# Editing a minibinder against a putative lumazine-binding protein

The target is a putative lumazine-binding protein from bacterium A37T11, possibly just one domain of it.

Target sequence: MKMIVTPLFSAFIIFTSFTASKADGKPSNVSAVNNTLAQYVATVTQGRADHLDQLFSDSFTQRINGSGKANTFNKSQTIGLLKANKNIQQQCTTTFSIVDENNGCSIAKVEMKYPSFTKVDYVTITKDEKGYQVSQVVTTFK

The binder has 64 residues and starts as: MTKAEKKLKEKVEELKEKYDVTSVVLKKFELDDFTILFAILKYKDKNGKTRNIQIMELEDKDEQ

The two are predicted to dock like this:
């Protein structure tokens, strides 16, 4: 399953010709996960910086490739970085999908292809009393 | 100048040839294992509205 993201800057609309949206017998749960994922993608690729406190769980962590302290970020740090990128469009081709899910936990893969490398976010979306939120991101590069 | 910095500047120059770029800001993000280099470009679109784009390059610390 992939959603089509069109960056405003790009002269090309990137169609993923494989939109395998799950046709859904539990529309609120699957729709909520997909909405949370789409909000995350819009934040990191299009600079949409609204509702970030609702998007990320209070216990959110991000790790960017490697193991040191300089490579880990909490909710407040991540929101600060995302706010600094408000309205900045990333010059990349983006694809994303849910790759696994179980009992209120969904794992998504977001691939952001830049000219020289691909940034890959593994995004954990979990349900709590506040609904579905992003609780972890692990970022790698290829 | 590192190889990644050179690649980033080349891409900035390509974008300047294509767009009416009004500013370029270069930034670094230092991590334990590598550095992320950013260029943030502002340009005027056909309607005169300012747009912002960002490009990235990666620099391994072993390449310094």
């Amino acid at each position: 399953m992939k959603m089509i993201v069109t960056p405003l800057f790009s002269a090309f609309i990137i169609f993923t010709s494989f939109t395998a949206s799950k046709a859904d017998g539990k529309p609120s749960n699957v729709s909520a996960v997909n909405n949370t994922l789409a909000q995350y993608v819009a934040t990191v690729t299009q600079g949409r910086a609204d509702h970030l406190d609702q998007l990320f769980s209070d216990s959110f962590t991000q790790r960017i490739n490697g193991s040191g302290k300089a490579n880990t970020f909490n909710k407040s740090q991540t929101i600060g970085l995302l706010k600094a990128n408000k309205n900045i469009q990333q010059q990349c081709t983006t694809t994303f999908s849910i790759v696994d899910e179980n009992n209120g936990c969904s794992i998504a893969k977001v691939e952001m292809k830049y000219p020289s490398f691909t940034k890959v976010d593994y995004v954990t979306i979990t349900k709590d009393e506040k609904g579905y939120q992003v609780s972890q991101v692990v970022t790698t590069f290829k | 100048m590192t190889k990644a910095e050179k690649k980033l500047k080349e891409k900035v120059e390509e974008l300047k040839e294509k767009y009416d770029v009004t500013s370029v800001v270069l930034k670094k993000f230092e991590l334990d294992d590598f550095t992320i280099l950013f260029a943030i470009l502002k340009y005027k679109d056909k309607n005169g509205k300012t747009r912002n784009i960002q490009i990235m390059e990666l620099e391994d610390k072993d390449e310094q």

The target's site includes strand residues Ile64, Asn71, Phe73, Tyr114, Phe117 and Phe141, along with loop residues Ile88 to Gln91, Pro115 and Ser116. All structures and binding outcomes here are computed, not measured. Each variant is made from the best design so far and compared with it. Edited residues always belong to the binder, and the residues they touch belong to the target.

## Phe29Met, Asp32Glu, Glu57Asp and Leu58Phe

Q: Phe29 rests against the target's Phe73, and loop residue Asp32 hydrogen-bonds to Lys69 and Asn71. On the binder's third strand, Glu57 hydrogen-bonds to Ser116, and Leu58 meets Phe117 and Phe141. Say we make all four edits: is the prediction gain, loss or no real change?

A: A large loss. The model finds no reliable placement for the binder, and no single edit can be blamed.

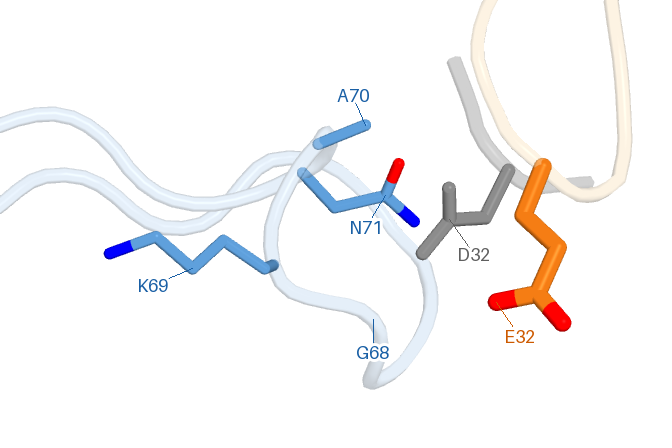
Asp32Glu, overlaid on the earlier pose near target Gly68 to Asn71, with the old side chain gray, the new one orange and target residues blue. Each close-up shows one of several predicted models, with close polar atoms joined by dashes; the discussion ignores those that don't recur across predictions.

## Lys11Arg and Asn52Ala

Q: Lys11, in the first helix, lies against the target's Pro115. Asn52, on the third strand, touches Ile88 and pairs backbones with Gln89. Is it correct that this variant is predicted to outperform the starting design?

A: Correct, and both edits carry forward. The binder repositions, Arg11 only grazes Pro115, and Ala52 keeps both contacts. A small nonpolar side chain may suit Ile88, though the two edits cannot be separated.

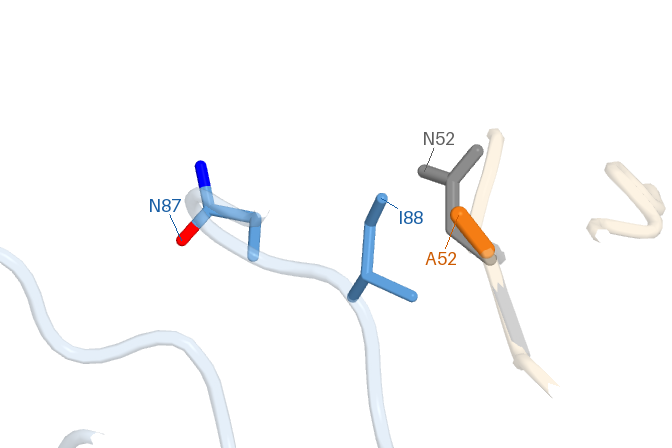
Asn52Ala beside target Asn87 and Ile88.

## Asp32Pro, Phe34Ala, Ala52Ile and Gln54Glu

Q: Asp32 now brushes the target's Gly68 and Asn71, Phe34 meets Phe141, and Ala52 meets Ile88. Gln54 pairs backbones with Gln89 and Gln91 and hydrogen-bonds to Gln90. What binding outcome do we expect?

A: Likely much impaired, with no dependable pose. Proline restricts the loop and glutamate lacks glutamine's side-chain hydrogen-bond donor, but these are only candidate causes.

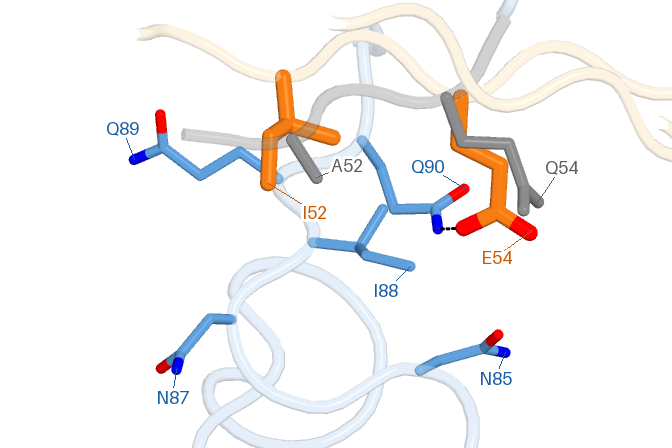
Gln54Glu and Ala52Ile near target Asn85 and Asn87 to Gln90.

## Glu57Ala

Q: Glu57 hydrogen-bonds to the target's Ser116. Does alanine here outperform the best design so far in predicted binding?

A: No, it underperforms badly, and the complex becomes uncertain. Alanine's side chain cannot hydrogen-bond, which suggests that the link to Ser116 helps hold the binder in place.

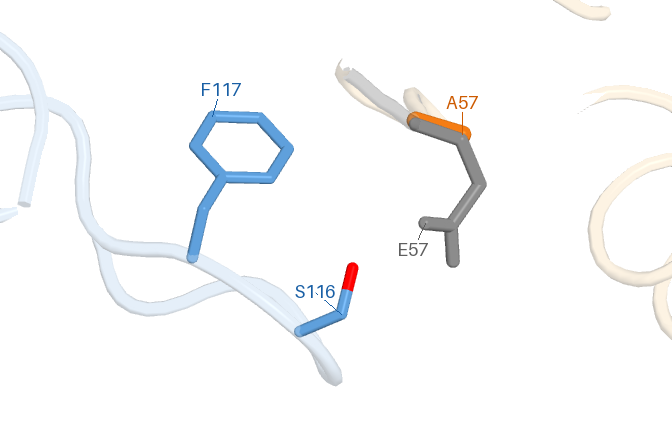
Glu57Ala beside target Ser116 and Phe117.

## Gln54His

Q: Gln54 lies against the target's Gln90, hydrogen-bonding to it and to the backbone on either side. Is histidine predicted to improve binding, or is it a liability?

A: It's a serious liability, leaving no trustworthy pose. Histidine is also polar, but its rigid ring probably cannot reproduce the reach and bonding geometry of glutamine's amide.

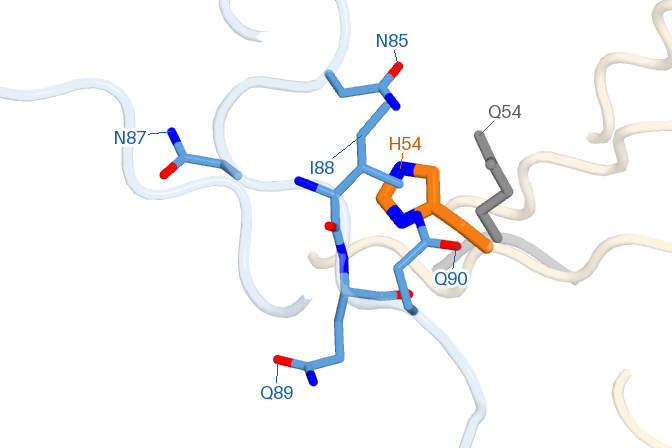
Gln54His, overlaid on the earlier pose near target Asn85 and Asn87 to Gln90.

## Ile53Tyr

Q: Ile53, on the third strand, contacts the target's Gln91. Say we put tyrosine there: does the model give gain, loss or no real change?

A: Loss. The binder moves, and Tyr53 contacts Gln89 instead. The larger ring may fit poorly beside the paired backbones.

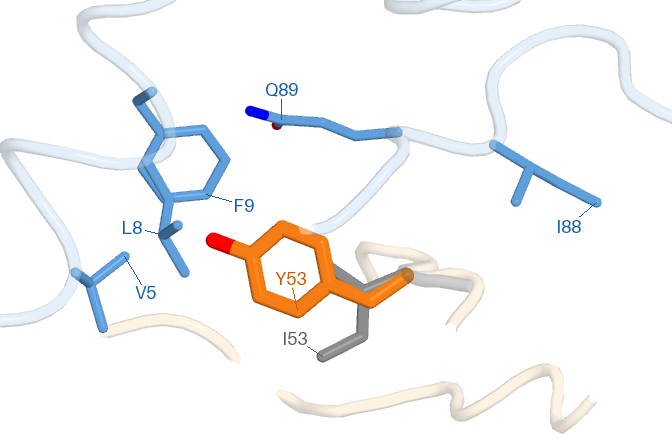
Ile53Tyr, with the old binder overlaid on the new pose, near target Val5, Leu8, Phe9, Ile88 and Gln89.

## Lys7Leu, Gln54Ser, Met56Lys and Glu57Met

Q: Helix residue Lys7 grazes the target's Ser116, Gln54 bonds to Gln90, Met56 nestles against Tyr114 and Phe117, and Glu57 bonds to Ser116. Is it correct to expect this variant to bind better?

A: Incorrect; it is predicted to do far worse and cannot be placed reliably. Losing glutamate might suffice, but shortening residue 54 and putting a charge against aromatic rings may contribute.

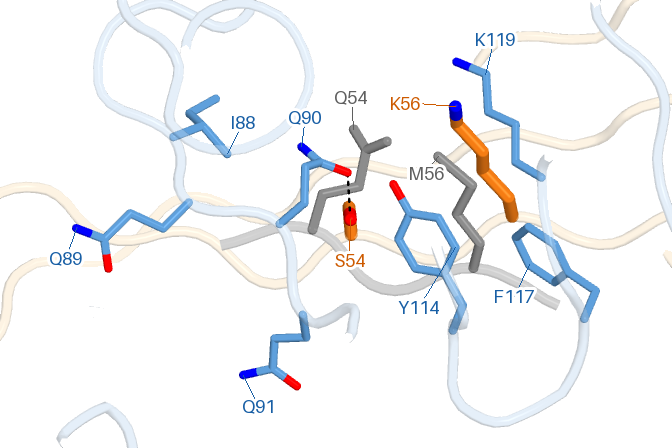
Gln54Ser and Met56Lys near target Ile88 to Gln91, Tyr114, Phe117 and Lys119.

## Phe34His, Ile40Glu, Ala52Phe and Ile53Val

Q: On the second strand, Phe34 touches the target's Phe141 and Ile40 touches Ile88. Ala52 also meets Ile88, while Ile53 meets Gln91. What is the expected outcome?

A: Likely much impaired, with no convincing complex. Nonpolar Ile88 would face both a charge and a bulky ring, a plausible problem that this variant does not isolate.

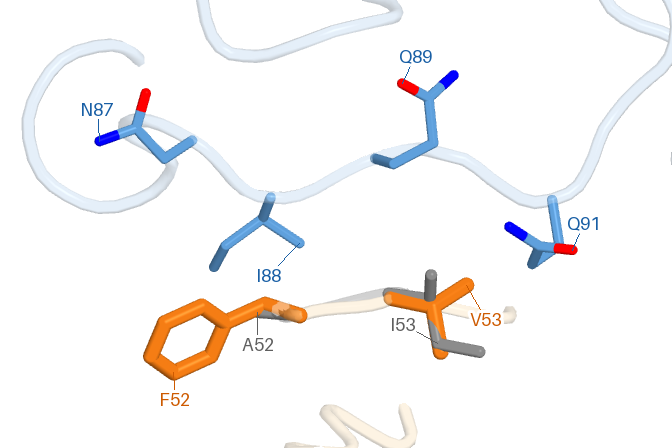
Ala52Phe and Ile53Val, overlaid on the earlier pose near target Asn87, Ile88, Gln89 and Gln91.

## Tyr19Leu

Q: Tyr19 sits in a binder loop and has no consistent contact with the target. Is the leucine variant predicted to outperform the best design so far?

A: Yes, and Leu19 carries forward. It makes no lasting target contact either, so the contacts do not explain the gain.

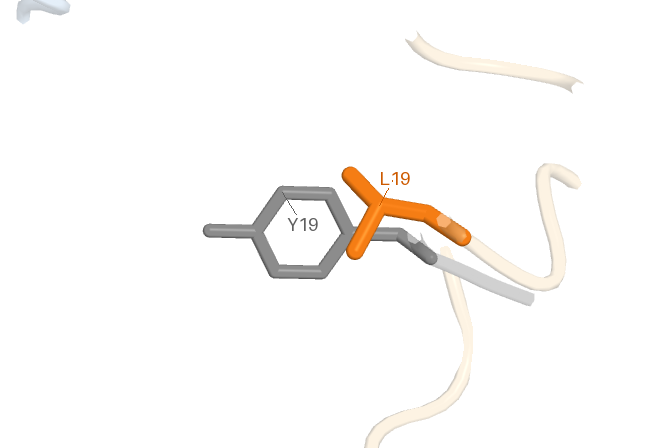
Tyr19Leu, with no target residue close enough to be drawn.

## Phe29Trp, Phe34Thr, Gln54Tyr and Glu57Leu

Q: Phe29 contacts the target's Phe73, and Phe34 contacts Asn65 and Phe141. Gln54 and Glu57 bond to Gln90 and Ser116, respectively. In the model, do these edits improve binding, or are they a liability?

A: They're a major liability, and the binder's position becomes unclear. Positions 54 and 57 have each already suffered from a single edit, so they are reasonable suspects.

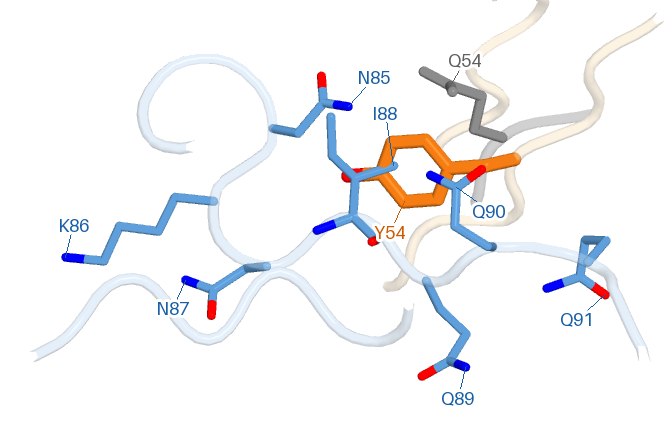
Gln54Tyr, overlaid on the earlier pose near target Asn85 to Gln91.

## Asp32Tyr and Glu57Ser

Q: Asp32 lightly touches the target's Lys69, Ala70 and Asn71, while Glu57 bonds to Ser116. Say we change both: predicted gain, loss or no real change?

A: A large loss. In an altered pose, Tyr32 skims Gly68 and Asn71, and Ser57 only brushes Phe117. Serine may be too short to keep the Ser116 bond, though tyrosine could share the blame.

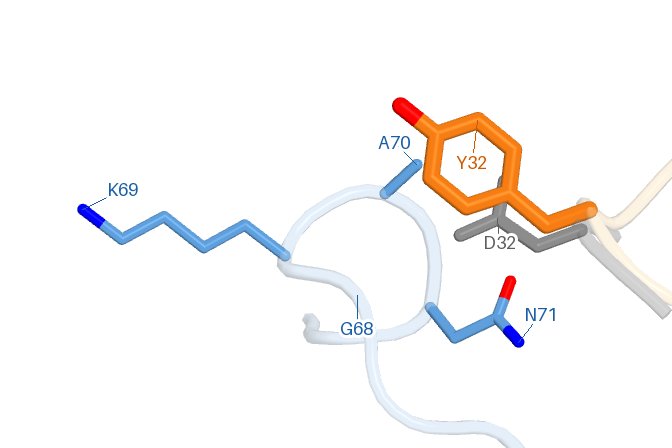
Asp32Tyr beside target Gly68 to Asn71.

## Met56Ile

Q: Met56 lies against the target's Tyr114 and Phe117. Is it correct that isoleucine is predicted to outperform it?

A: Incorrect; it falls far behind. Ile56 touches the same rings, but the binder shifts, and its Asp33 gains a hydrogen bond to the target's Ser67. The contacts alone do not explain the loss. Flexible, unbranched methionine may fit the rings better than a side chain that branches near the backbone.

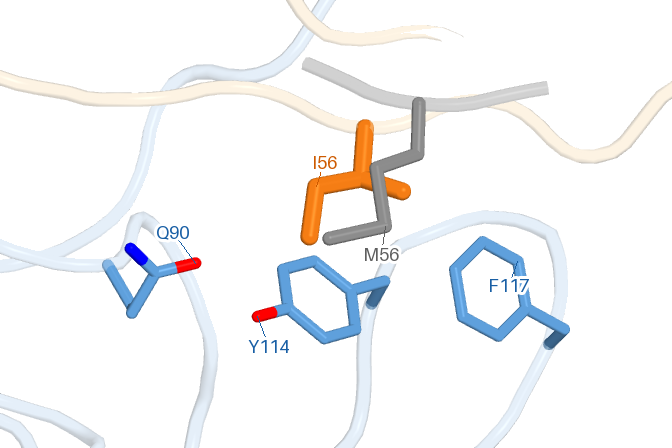
Met56Ile near target Gln90, Tyr114 and Phe117.

## Phe29Leu, Asp32Glu, Glu57Asp and Leu58Phe

Q: Phe29 meets the target's Phe73, Asp32 skims Lys69 to Asn71, Glu57 bonds to Ser116, and Leu58 touches Phe117 and Phe141. What outcome should we expect?

A: Likely much impaired. The binder settles differently, with Glu32 against Ser67 and Ile36 against Phe141. Leu29 loses Phe73, and Phe58 keeps only Phe117. Asp57 still bonds to Ser116, so that bond alone is not enough; the lost contacts with aromatic rings may matter.

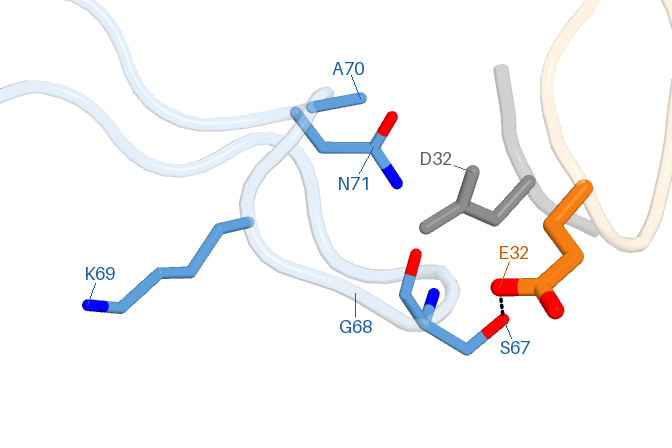
Asp32Glu beside target Ser67 to Asn71.

## Arg11Asn, Phe34Ser, Ile36Leu and Ile40Thr

Q: Arg11 has no persistent target contact. On the second strand, Phe34 touches the target's Asn65 and Phe141, Ile36 grazes Phe141, and Ile40 meets Ile88. Does this variant outperform the best design so far in predicted binding?

A: Yes, and all four edits carry forward. In the adjusted pose, Asn11 reaches Pro115, Ser34 only brushes Phe141, Leu36 contacts Phe117 and Phe141, and Thr40 keeps Ile88. The binder's Leu31 also gains Phe141, and its Ile55 gains Pro115. Shrinking residue 34 may let the leucines close around Phe141, but the credit belongs to the set.

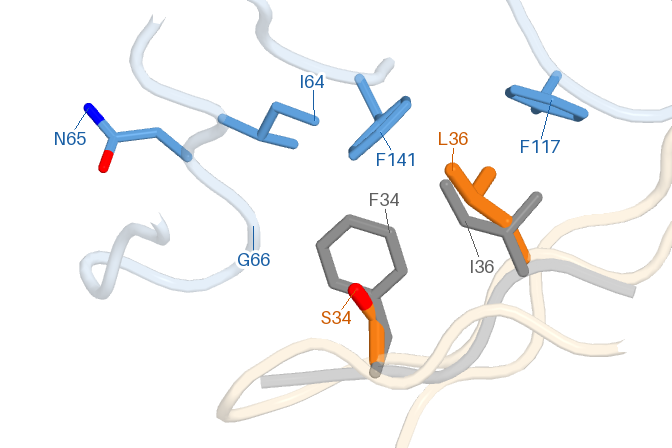
Phe34Ser and Ile36Leu near target Ile64, Asn65, Gly66, Phe117 and Phe141.

## Leu31Tyr and Met56Ser

Q: Loop residue Leu31 touches the target's Ile64, Asn71 and Phe141, and Met56 touches Tyr114 and Phe117. Is this pair predicted to improve binding, or is it a liability?

A: It's a severe liability, with no reliable pose. Tyrosine may crowd its neighbours, while serine offers the two rings little nonpolar surface. Either could be responsible.

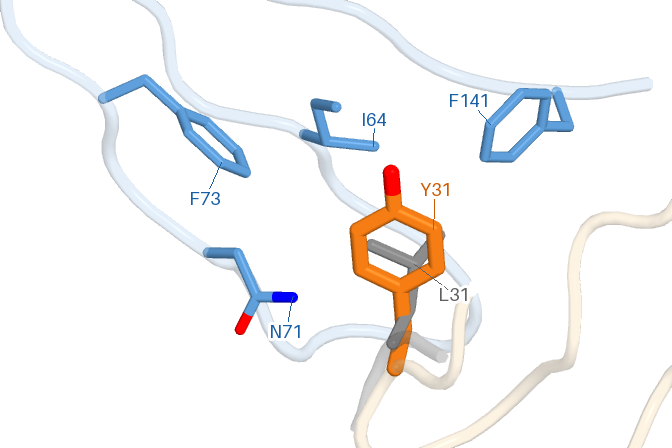
Leu31Tyr, overlaid on the earlier pose near target Ile64, Asn71, Phe73 and Phe141.

## Asp32Pro, Ala52Val, Gln54Ala and Met56Asn

Q: Asp32 brushes the target's Ala70 and Asn71, Ala52 meets Ile88, Gln54 now bonds to Asn85 as well as Gln90, and Met56 meets Tyr114 and Phe117. Say we replace all four: computed gain, loss or no real change?

A: A large loss, and the binder cannot be placed with confidence. Removing glutamine's amide and making residue 56 polar are plausible causes, though neither is isolated.

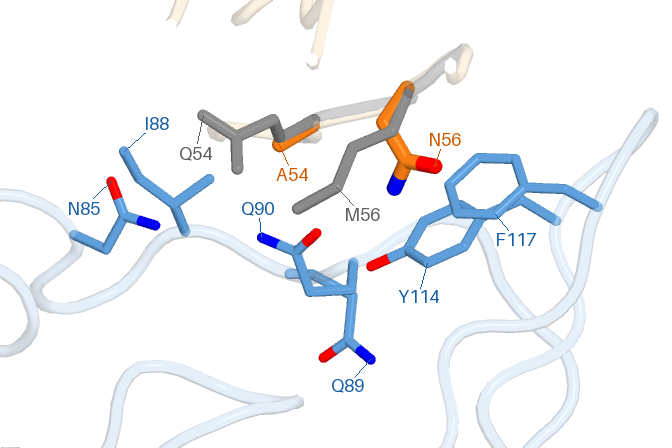
Gln54Ala and Met56Asn, overlaid on the earlier pose near target Asn85, Ile88 to Gln90, Tyr114 and Phe117.

## Glu57Leu

Q: Glu57 still hydrogen-bonds to the target's Ser116. Is it correct to expect better binding with leucine?

A: Incorrect; predicted binding is far worse. The binder shifts, and Leu57 makes only glancing contact with Ser116 and Phe117. Together with the alanine result, this suggests that nonpolar bulk cannot replace the hydrogen bond.

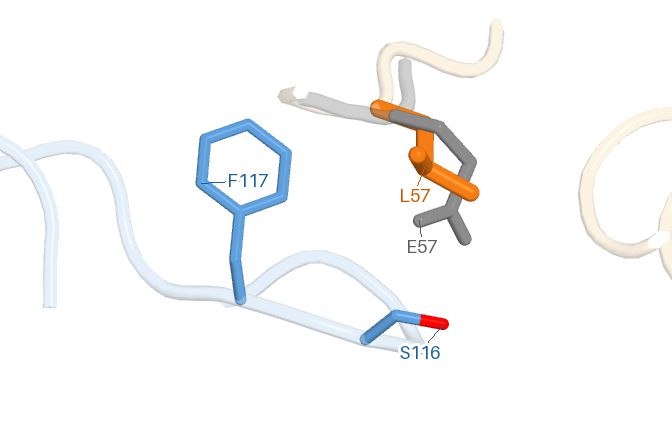
Glu57Leu, with the old binder overlaid on the new pose, beside target Ser116 and Phe117.

## What this target wants from a binder

The best design overall carries Lys11Asn, Tyr19Leu, Phe34Ser, Ile36Leu, Ile40Thr and Asn52Ala relative to the start. It is predicted to bind far better, with a confidently modelled interface.

Final sequence: MTKAEKKLKENVEELKEKLDVTSVVLKKFELDDSTLLFATLKYKDKNGKTRAIQIMELEDKDEQ

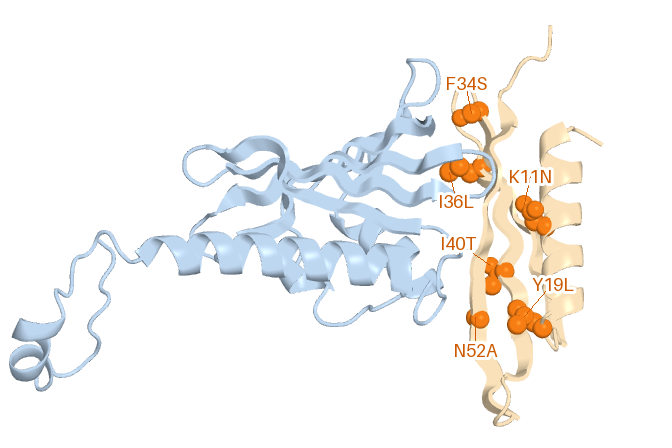
The final complex, with the target pale blue, the binder pale orange and side chains that differ from the start as orange spheres.

The predictions favor a binder whose third strand pairs, through residues 52 and 54, with the backbone of the target's Gln89 and Gln91. Single edits give the clearest evidence for that strand's side chains: glutamine at 54 to bond with Asn85 and Gln90, flexible methionine at 56 against Tyr114 and Phe117, and glutamate at 57 for Ser116. Isoleucine is preferred to tyrosine at 53.

With support only from combined edits, the predictions also favor binder leucines at 31, 36 and 58 around the target's Phe141, a small residue at 34, and Phe29 against the target's Phe73. Compact Thr40 and Ala52 appear to suit the target's Ile88, while Asn11 and Ile55 meet its Pro115. Leucine at 19 helps in the model without steadily touching the target.

The predictions argue against histidine at 54, isoleucine at 56 and nonpolar side chains at 57. More tentatively, they disfavor polar residues at 56 and added bulk at 31, 52 or 58.